# Editing an antibody against a Mahella carrier-like protein

The target is a putative Se/S carrier protein-like domain-containing protein from Mahella, possibly just one domain of it.

Target sequence: MMDRVVVVRSRQQAFALENYLFSRGIKAAIASTPVGLGKGCSLSLWFYAKDTSLVASAIKALGIEIIGIYQKDNLNRWFKVSY

Starting antibody Fv: VH: EVKLEESGGGLVQPGGSMKLSCAASGFEFEDNWFDWVRQSPEKGLEWVAEIGEGGSDSAIHYAESVKGRFTVSRDDSKSSVYLQMNSLRAEDTGIYYCSGHESEYWGQGTLVTVSA VL: QVVLTQSPGIMSASPGEKVTITCSASSSIVVVYWFQQKPGTSPKLWIYSTRNLASGVPARFRGSGSGTSYSLTISRMEAEDAATYYCQQMYKLPVTFGGGTKLEIK

Predicted structure:
Amino acid sequence: MMDRVVVVRSRQQAFALENYLFSRGIKAAIASTPVGLGKGCSLSLWFYAKDTSLVASAIKALGIEIIGIYQKDNLNRWFKVSY
Amino acid sequence: EVKLEESGGGLVQPGGSMKLSCAASGFEFEDNWFDWVRQSPEKGLEWVAEIGEGGSDSAIHYAESVKGRFTVSRDDSKSSVYLQMNSLRAEDTGIYYCSGHESEYWGQGTLVTVSA
Amino acid sequence: QVVLTQSPGIMSASPGEKVTITCSASSSIVVVYWFQQKPGTSPKLWIYSTRNLASGVPARFRGSGSGTSYSLTISRMEAEDAATYYCQQMYKLPVTFGGGTKLEIK
Repeated sequence: MMDRVVVVRSRQQAFALENYLFSRGIKAAIASTPVGLGKGCSLSLWFYAKDTSLVASAIKALGIEIIGIYQKDNLNRWFKVSY
Repeated sequence: EVKLEESGGGLVQPGGSMKLSCAASGFEFEDNWFDWVRQSPEKGLEWVAEIGEGGSDSAIHYAESVKGRFTVSRDDSKSSVYLQMNSLRAEDTGIYYCSGHESEYWGQGTLVTVSA
Repeated sequence: QVVLTQSPGIMSASPGEKVTITCSASSSIVVVYWFQQKPGTSPKLWIYSTRNLASGVPARFRGSGSGTSYSLTISRMEAEDAATYYCQQMYKLPVTFGGGTKLEIK
């Protein structure tokens, strides 16, 4: 299941990340930002934790300043992860 | 400080095989993506392959012109990236560069000549 | 594939002249990278993410653009700026480079 989310500053950032990842065959989805993360754009990029290195590389390559990458714990709480 | 060094180039006949190596030092190898890029007078700079952290299949991509013939790999314990080249053709002739850290670091290149 | 077309292919400039090199993409992209290459050396990252100067690049260089139109500008040409400049995109695979612009000093 997709258990990590990139909280972006704009819809354009989310689409740019999705397209970069899609070109590389990496599954990601644009969906609503989790309610508990009430900052940034209302849309976020959801992805699998195993792909975090590629997502971090995409953020750097595209020169995007994001809010953060977050992961859901077993108690449905979101916490910021390093990337 | 930071160094990328390619090796393994040389003269090879069409249909032959060759393996290039790229040794890296002076930065966190395991956290980096690497590319192979070649250069020739006829085609200029041409991207060949990329390989990401861990070297999983989802982090490896090839230019269409080399797909099925070339294999990129990495060995984190040796801080090295490799390019196995099979079924070589004249159009594969060029200087092969290894680059990393979002193209910030480049090696000096290794010449590959494919000629009868 | 995204084709990057650089213009001009070759140009000359006198010391102190303003130089502009363009990179046009066949479809919209997000960023370009610029590389400088001198004969007998490997390419050097010059400008990353469209407008950021790489380490050691003189402040007379500037990058700009968006969508399908990008440029590298030198406010005042210096003899040491004579080189071939390449643009690159990695937004969509395959990664592609422009054909290069050879910049010569008059």

HC and LC mark the antibody's heavy and light chains, each numbered sequentially. All structures and binding outcomes here come from computation, and none has been measured.

The site is mostly helical. Target Arg24 forms a salt bridge with HC Glu50 and also meets HC His61 and CDR-L3. Target Ala61 and Leu62 offer the light chain a nonpolar patch, while target Ser53, Leu54, Ser57 and Lys60 face the heavy-chain loops.

## Trial 1

With tryptophan in place of HC Glu53 and threonine in place of HC Ser58, both in CDR-H2, the design ranks lower than the start. Tryptophan rests against target Ser53 without glutamate's hydrogen bond, and threonine makes no lasting contact. The ring may be too bulky here, though neither edit is tested alone.

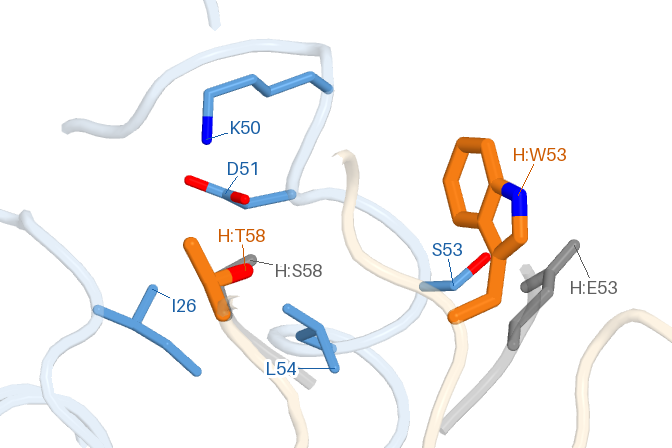
HC Trp53 and Thr58 near target Ile26, Asp51 and Ser53, with old side chains gray, new ones orange and target residues blue. Dashes in these pictures mark polar contacts in a single prediction; the discussion ignores those that don't recur across predictions.

## Trial 2

Aspartate in place of HC Glu53 and alanine in place of LC Val30 leave predicted binding about the same, so the starting design stays. The shorter acid keeps the hydrogen bond to target Ser53. Alanine, in CDR-L1, gives up most of the contact with target Leu62, perhaps offset by a new bond from LC Ser49 to the target Ala61 backbone.

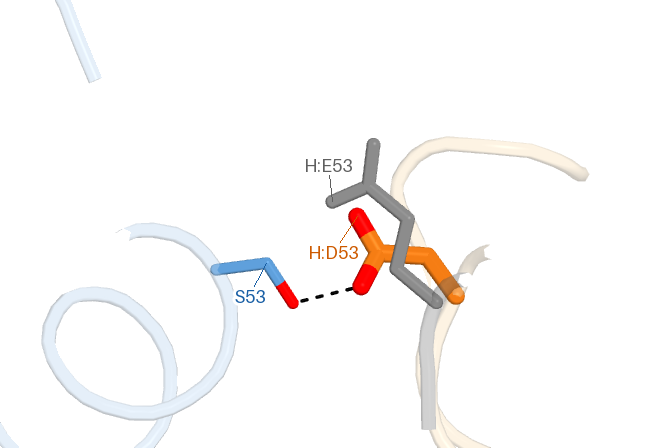
Aspartate in place of HC Glu53, beside target Ser53.

## Trial 3

Phenylalanine in place of HC Trp33 and serine in place of HC Glu50 make predicted binding much weaker. No reliable structure emerges. In the starting design, the CDR-H1 tryptophan lies against target Leu54 and Ser57, and the CDR-H2 glutamate pairs with target Arg24. Losing that charge pair is a plausible cause.

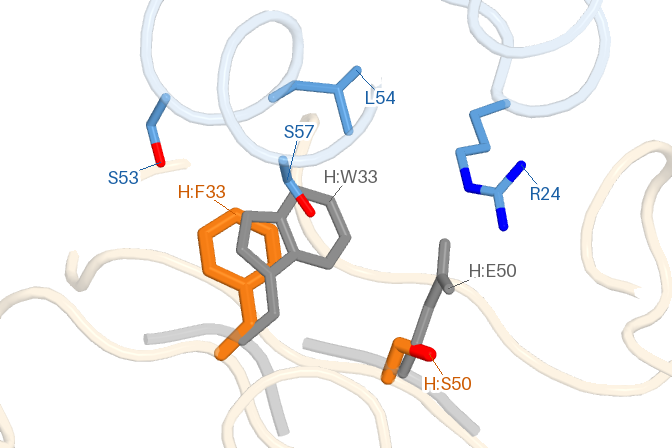
HC Phe33 and Ser50 overlaid on the earlier pose, with target Arg24, Leu54 and Ser57.

## Trial 4

This trial puts serine in place of HC Gly55, aspartate in place of HC His101, valine in place of HC Glu102 and alanine in place of LC Val30. It ranks higher and becomes the best design so far.

In CDR-H3, HC Asp101 forms a salt bridge with target Lys60, where histidine had no steady contact. HC Val102 keeps glutamate's packing against that lysine and adds target Ala61. The unedited HC Glu104 now pairs with the lysine too, and LC Ser49 bonds to the target Gly63 backbone. HC Ser55 and LC Ala30 make little or no contact, so the gain probably comes from giving the lysine acids for its charged tip and a nonpolar neighbor for its stem.

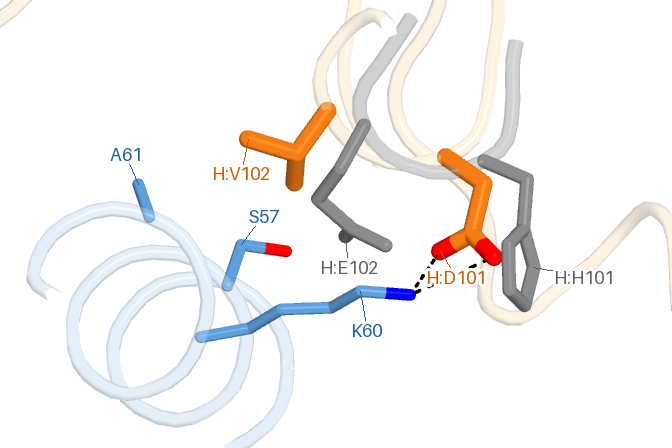
HC Asp101 and Val102 with target Ser57, Lys60 and Ala61.

## Trial 5

The ranking hardly moves with isoleucine in place of HC Val102 and leucine in place of LC Met90, and neither is kept. The larger isoleucine additionally reaches target Ser57, but leucine, in CDR-L3, loses methionine's contact with target Ala61. The HC Glu104 salt bridge also goes, so gains and losses may cancel.

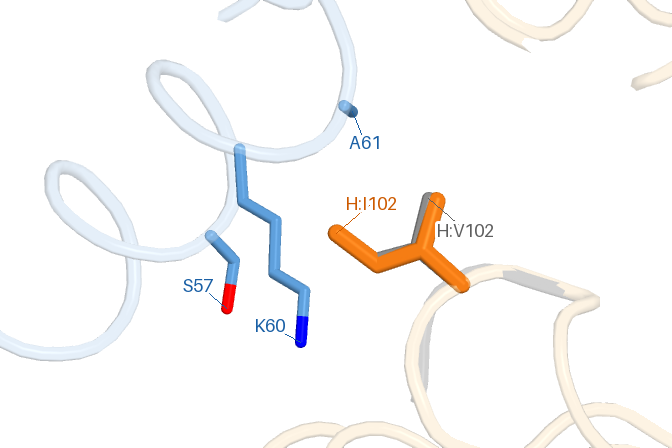
Isoleucine in place of HC Val102, with target Ser57, Lys60 and Ala61.

## Trial 6

Isoleucine in place of HC Val102 returns, with serine in place of LC Tyr33, tyrosine in place of LC Ser49 and phenylalanine in place of LC Met90. The set is predicted to destabilize the complex greatly.

The new rings find contacts, LC Tyr49 with target Leu62 and Gly63, and LC Phe90 with target Tyr20. However, serine cannot replace the CDR-L1 tyrosine's packing and backbone hydrogen bond at target Ala61. That loss may matter most, though the HC Glu104 salt bridge and LC Val31's contact with target Leu62 also disappear.

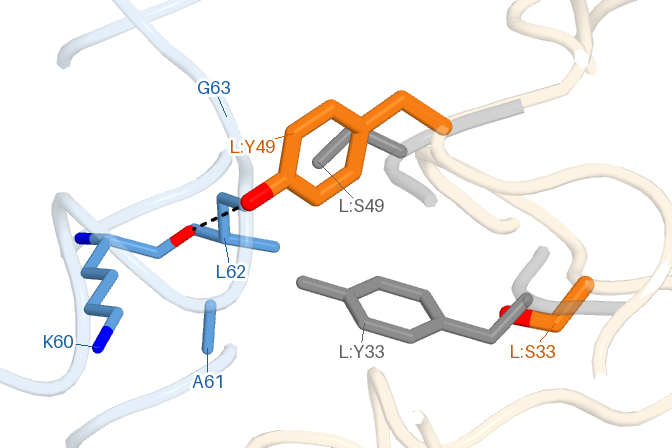
LC Tyr49 and Ser33 beside target Lys60 through Gly63.

## Trial 7

With arginine in place of LC Ser49 and serine in place of LC Leu93, the design ranks far lower. Its placement is uncertain, leaving only the old contacts as clues. Arginine puts a long, positive side chain in CDR-L2 where serine bonded to the target Gly63 backbone, and the CDR-L3 edit removes a leucine that lay against target Arg24.

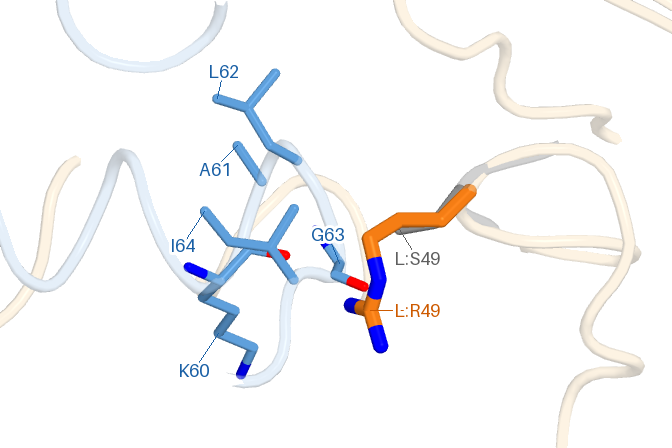
LC Arg49 overlaid on the earlier pose, beside target Lys60 through Ile64.

## Trial 8

Predicted binding is much weaker with phenylalanine in place of HC Ala59 and tryptophan in place of LC Tyr91. The CDR-H2 alanine only grazed target Leu54, whereas the CDR-L3 tyrosine fitted against target Ala16, Asn19 and Leu62 and hydrogen-bonded to the asparagine. Larger side chains may not fit, but there is no dependable structure to check.

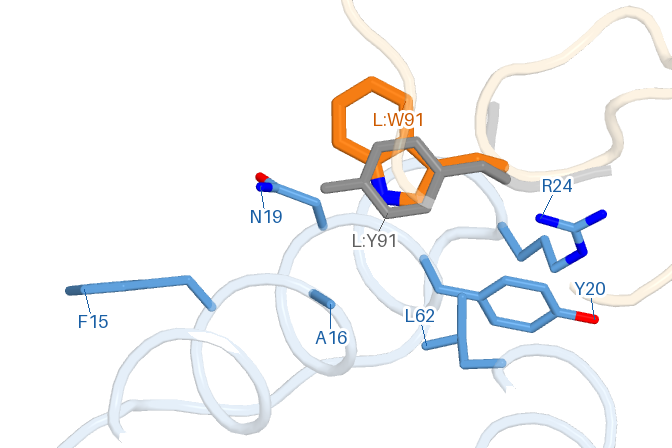
Tryptophan in place of LC Tyr91, with target Ala16, Asn19, Tyr20 and Leu62.

## Trial 9

Threonine in place of HC Asp31 and proline in place of HC Glu53 are predicted to stabilize the complex, and both are carried forward. Threonine, in CDR-H1, brushes target Ser53. Proline packs against that serine without glutamate's hydrogen bond, so the bond appears dispensable. The contacts do not explain the gain, though proline may stiffen CDR-H2 in a useful shape.

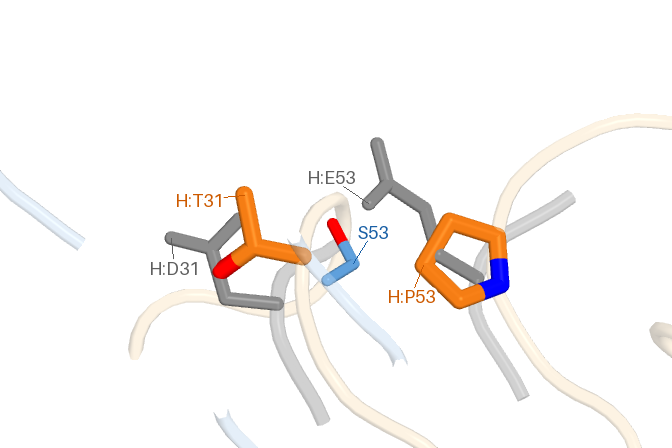
HC Pro53 and Thr31 beside target Ser53.

## Trial 10

Next come serine in place of HC Asp101, glycine in place of LC Val31, valine in place of LC Tyr33 and phenylalanine in place of LC Leu93. The variant ranks far below the best design so far and cannot be placed reliably. The edits replace partners of target Lys60, Leu62, Ala61 and Arg24 all at once, so none can be singled out.

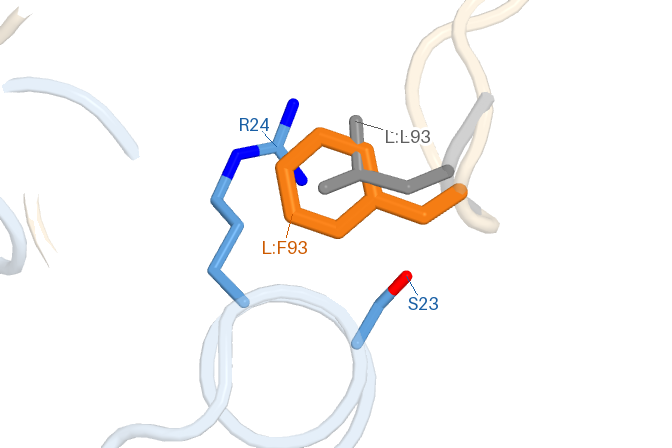
LC Phe93 overlaid on the earlier pose, with target Ser23 and Arg24.

## Trial 11

Glutamine in place of LC Met90 and tryptophan in place of LC Val95 sharply weaken predicted binding. Methionine lay against target Ala61, and valine sat at the edge of target Arg24. The new contacts are uncertain, but a polar amide may suit the alanine poorly, and tryptophan may crowd the arginine.

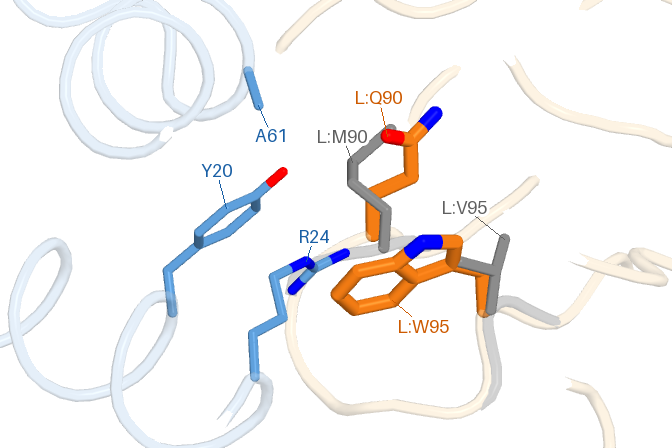
LC Gln90 and Trp95 overlaid on the earlier pose, with target Tyr20, Arg24 and Ala61.

## Trial 12

The design ranks lower with leucine in place of LC Ser49 and phenylalanine in place of LC Tyr91. Both new side chains pack against the target, but each lacks a hydroxyl. Serine's hydrogen bonds to the backbone of target Ala61 and Gly63 vanish, as does tyrosine's to target Asn19. Nonpolar contact seems a poor substitute at one or both positions.

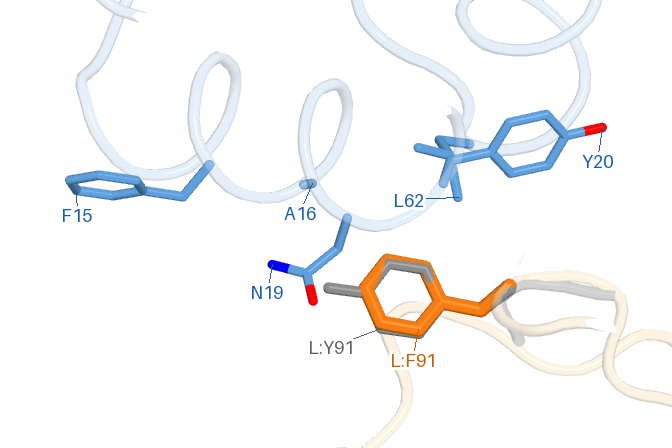
Phenylalanine in place of LC Tyr91, with target Ala16, Asn19 and Leu62.

## Trial 13

Leucine in place of HC Asp101 and phenylalanine in place of LC Leu93 are predicted to destabilize the complex severely. No trustworthy pose results. Leucine cannot form aspartate's salt bridge with target Lys60, and a rigid ring may fit against target Arg24 less well than the leucine it replaces.

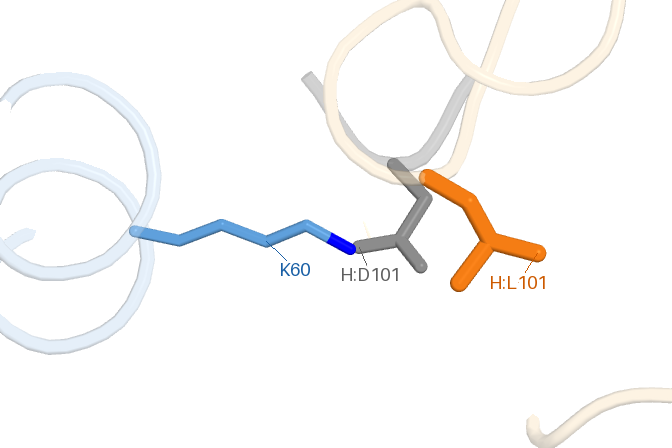
HC Leu101 overlaid on the earlier pose, beside target Lys60.

## Trial 14

With leucine in place of HC Trp33 and phenylalanine in place of LC Met90, predicted binding is weaker. Leucine gives up tryptophan's packing on target Leu54, while phenylalanine keeps methionine's contacts and adds target Tyr20. Elsewhere, HC Glu104 loses its salt bridge, and HC Asp101 and LC Tyr33 lose packing on target Lys60 and Ala61 respectively. These indirect losses may explain the drop.

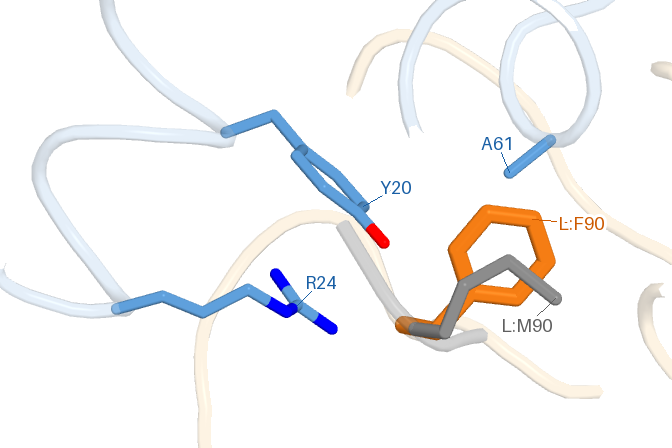
Phenylalanine in place of LC Met90, with target Tyr20, Arg24 and Ala61.

## Trial 15

A variant with tyrosine in place of HC Trp33 and tryptophan in place of LC Leu93 ranks far lower. The old residues touched target Leu54 and Arg24 respectively, and the new arrangement is unresolved. Every variant that replaces LC Leu93 has fallen steeply, which suggests that it matters, although it has never changed alone.

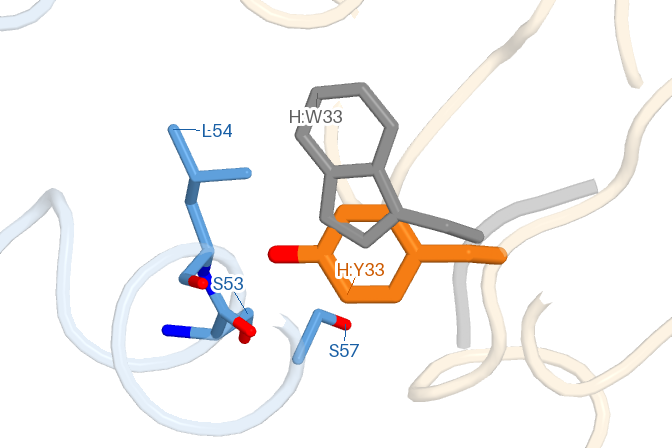
HC Tyr33 overlaid on the earlier pose, with target Ser53, Leu54 and Ser57.

## Trial 16

Isoleucine in place of HC Val102 and aspartate in place of LC Tyr91 weaken predicted binding. Isoleucine reaches target Ser57, as it did in the neutral trial 5, so suspicion falls on aspartate. Short and charged, it only skims the surface where tyrosine covered target Ala16 and Leu62 and bonded to target Asn19.

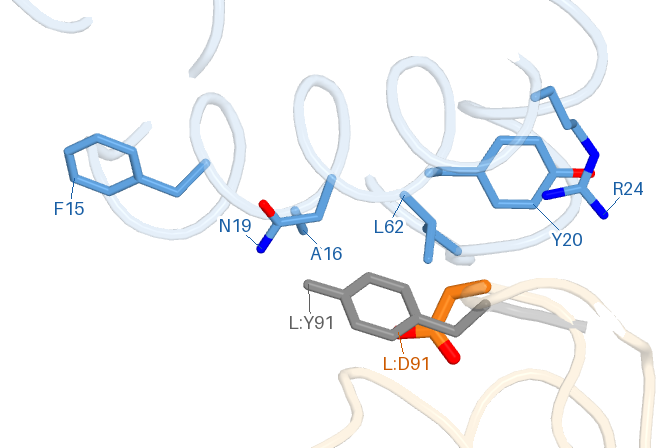
Aspartate in place of LC Tyr91, with target Ala16, Asn19, Tyr20 and Leu62.

## Trial 17

This trial combines aspartate in place of HC Glu50, isoleucine in place of HC Asp101, glutamate in place of LC Tyr33 and aspartate in place of LC Val95. Predicted binding is far weaker, with no settled pose. The edits shorten target Arg24's acidic partner, add a charge nearby, take an acid from target Lys60 and remove the ring against target Ala61. Any of these could contribute.

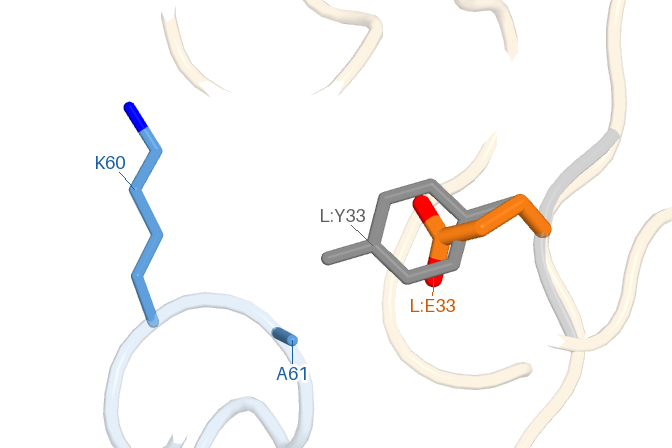
LC Glu33 overlaid on the earlier pose, with target Lys60 and Ala61.

## Trial 18

With leucine in place of HC Trp33 and valine in place of LC Ile29, the design ranks higher, and both edits are kept. Leucine only lightly touches target Leu54 and Ser57, but HC Pro53 now packs against that target leucine. LC position 29, in CDR-L1, has no steady contact before or after.

The smaller HC side chain may let the proline settle closer, though the contacts do not clearly explain the gain. The result also points to LC Phe90 as the likelier problem in trial 14.

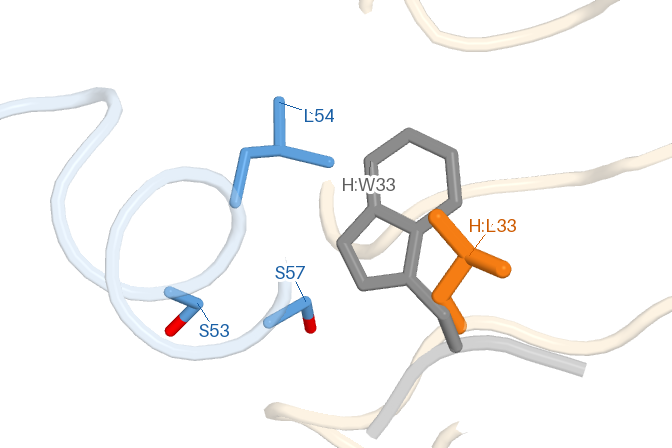
Leucine in place of HC Trp33, with target Ser53, Leu54 and Ser57.

## The final design

The best design overall carries the edits of trials 4, 9 and 18: HC Thr31, Leu33, Pro53, Ser55, Asp101 and Val102, with LC Val29 and Ala30. It ranks far higher than the start, and its interface is predicted with confidence.

Final sequence: VH: EVKLEESGGGLVQPGGSMKLSCAASGFEFETNLFDWVRQSPEKGLEWVAEIGPGSSDSAIHYAESVKGRFTVSRDDSKSSVYLQMNSLRAEDTGIYYCSGDVSEYWGQGTLVTVSA VL: QVVLTQSPGIMSASPGEKVTITCSASSSVAVVYWFQQKPGTSPKLWIYSTRNLASGVPARFRGSGSGTSYSLTISRMEAEDAATYYCQQMYKLPVTFGGGTKLEIK

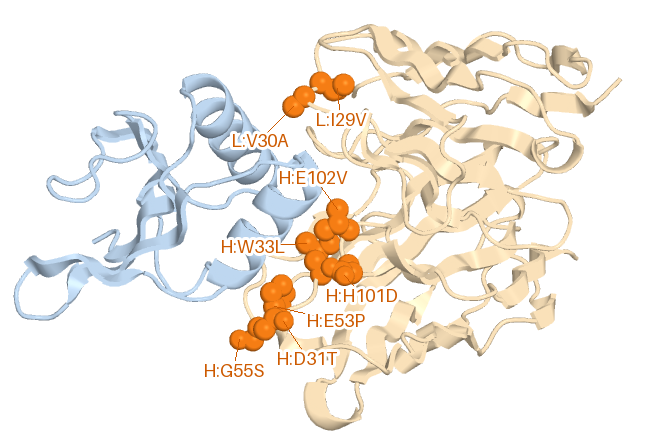
The whole final complex, with the target pale blue, the binder pale orange and side chains that differ from the start as orange spheres.

## What this target wants

The predictions favor giving target Arg24 and Lys60 both acidic partners and close packing. HC Glu50 pairs with the arginine while HC His61 and LC Leu93 lie against it. HC Asp101 and Glu104 pair with the lysine, with a branched nonpolar residue alongside at HC position 102.

Along target Lys60 to Gly63, they favor hydroxyl-bearing residues that can bond to the backbone, LC Tyr33 and Ser49, with nonpolar LC Met90 and Val31 covering target Ala61 and Leu62. LC Tyr91 supplies both a ring for packing and a hydrogen bond to target Asn19. Near target Ser53 and Leu54, modest nonpolar side chains suffice at HC positions 33 and 53.

The predictions disfavor removing the salt-bridging acids, replacing LC Tyr33, Ser49, Tyr91 or Leu93, and adding larger rings to CDR-L3. Because the edits always come in groups, each of these single-position preferences remains an inference.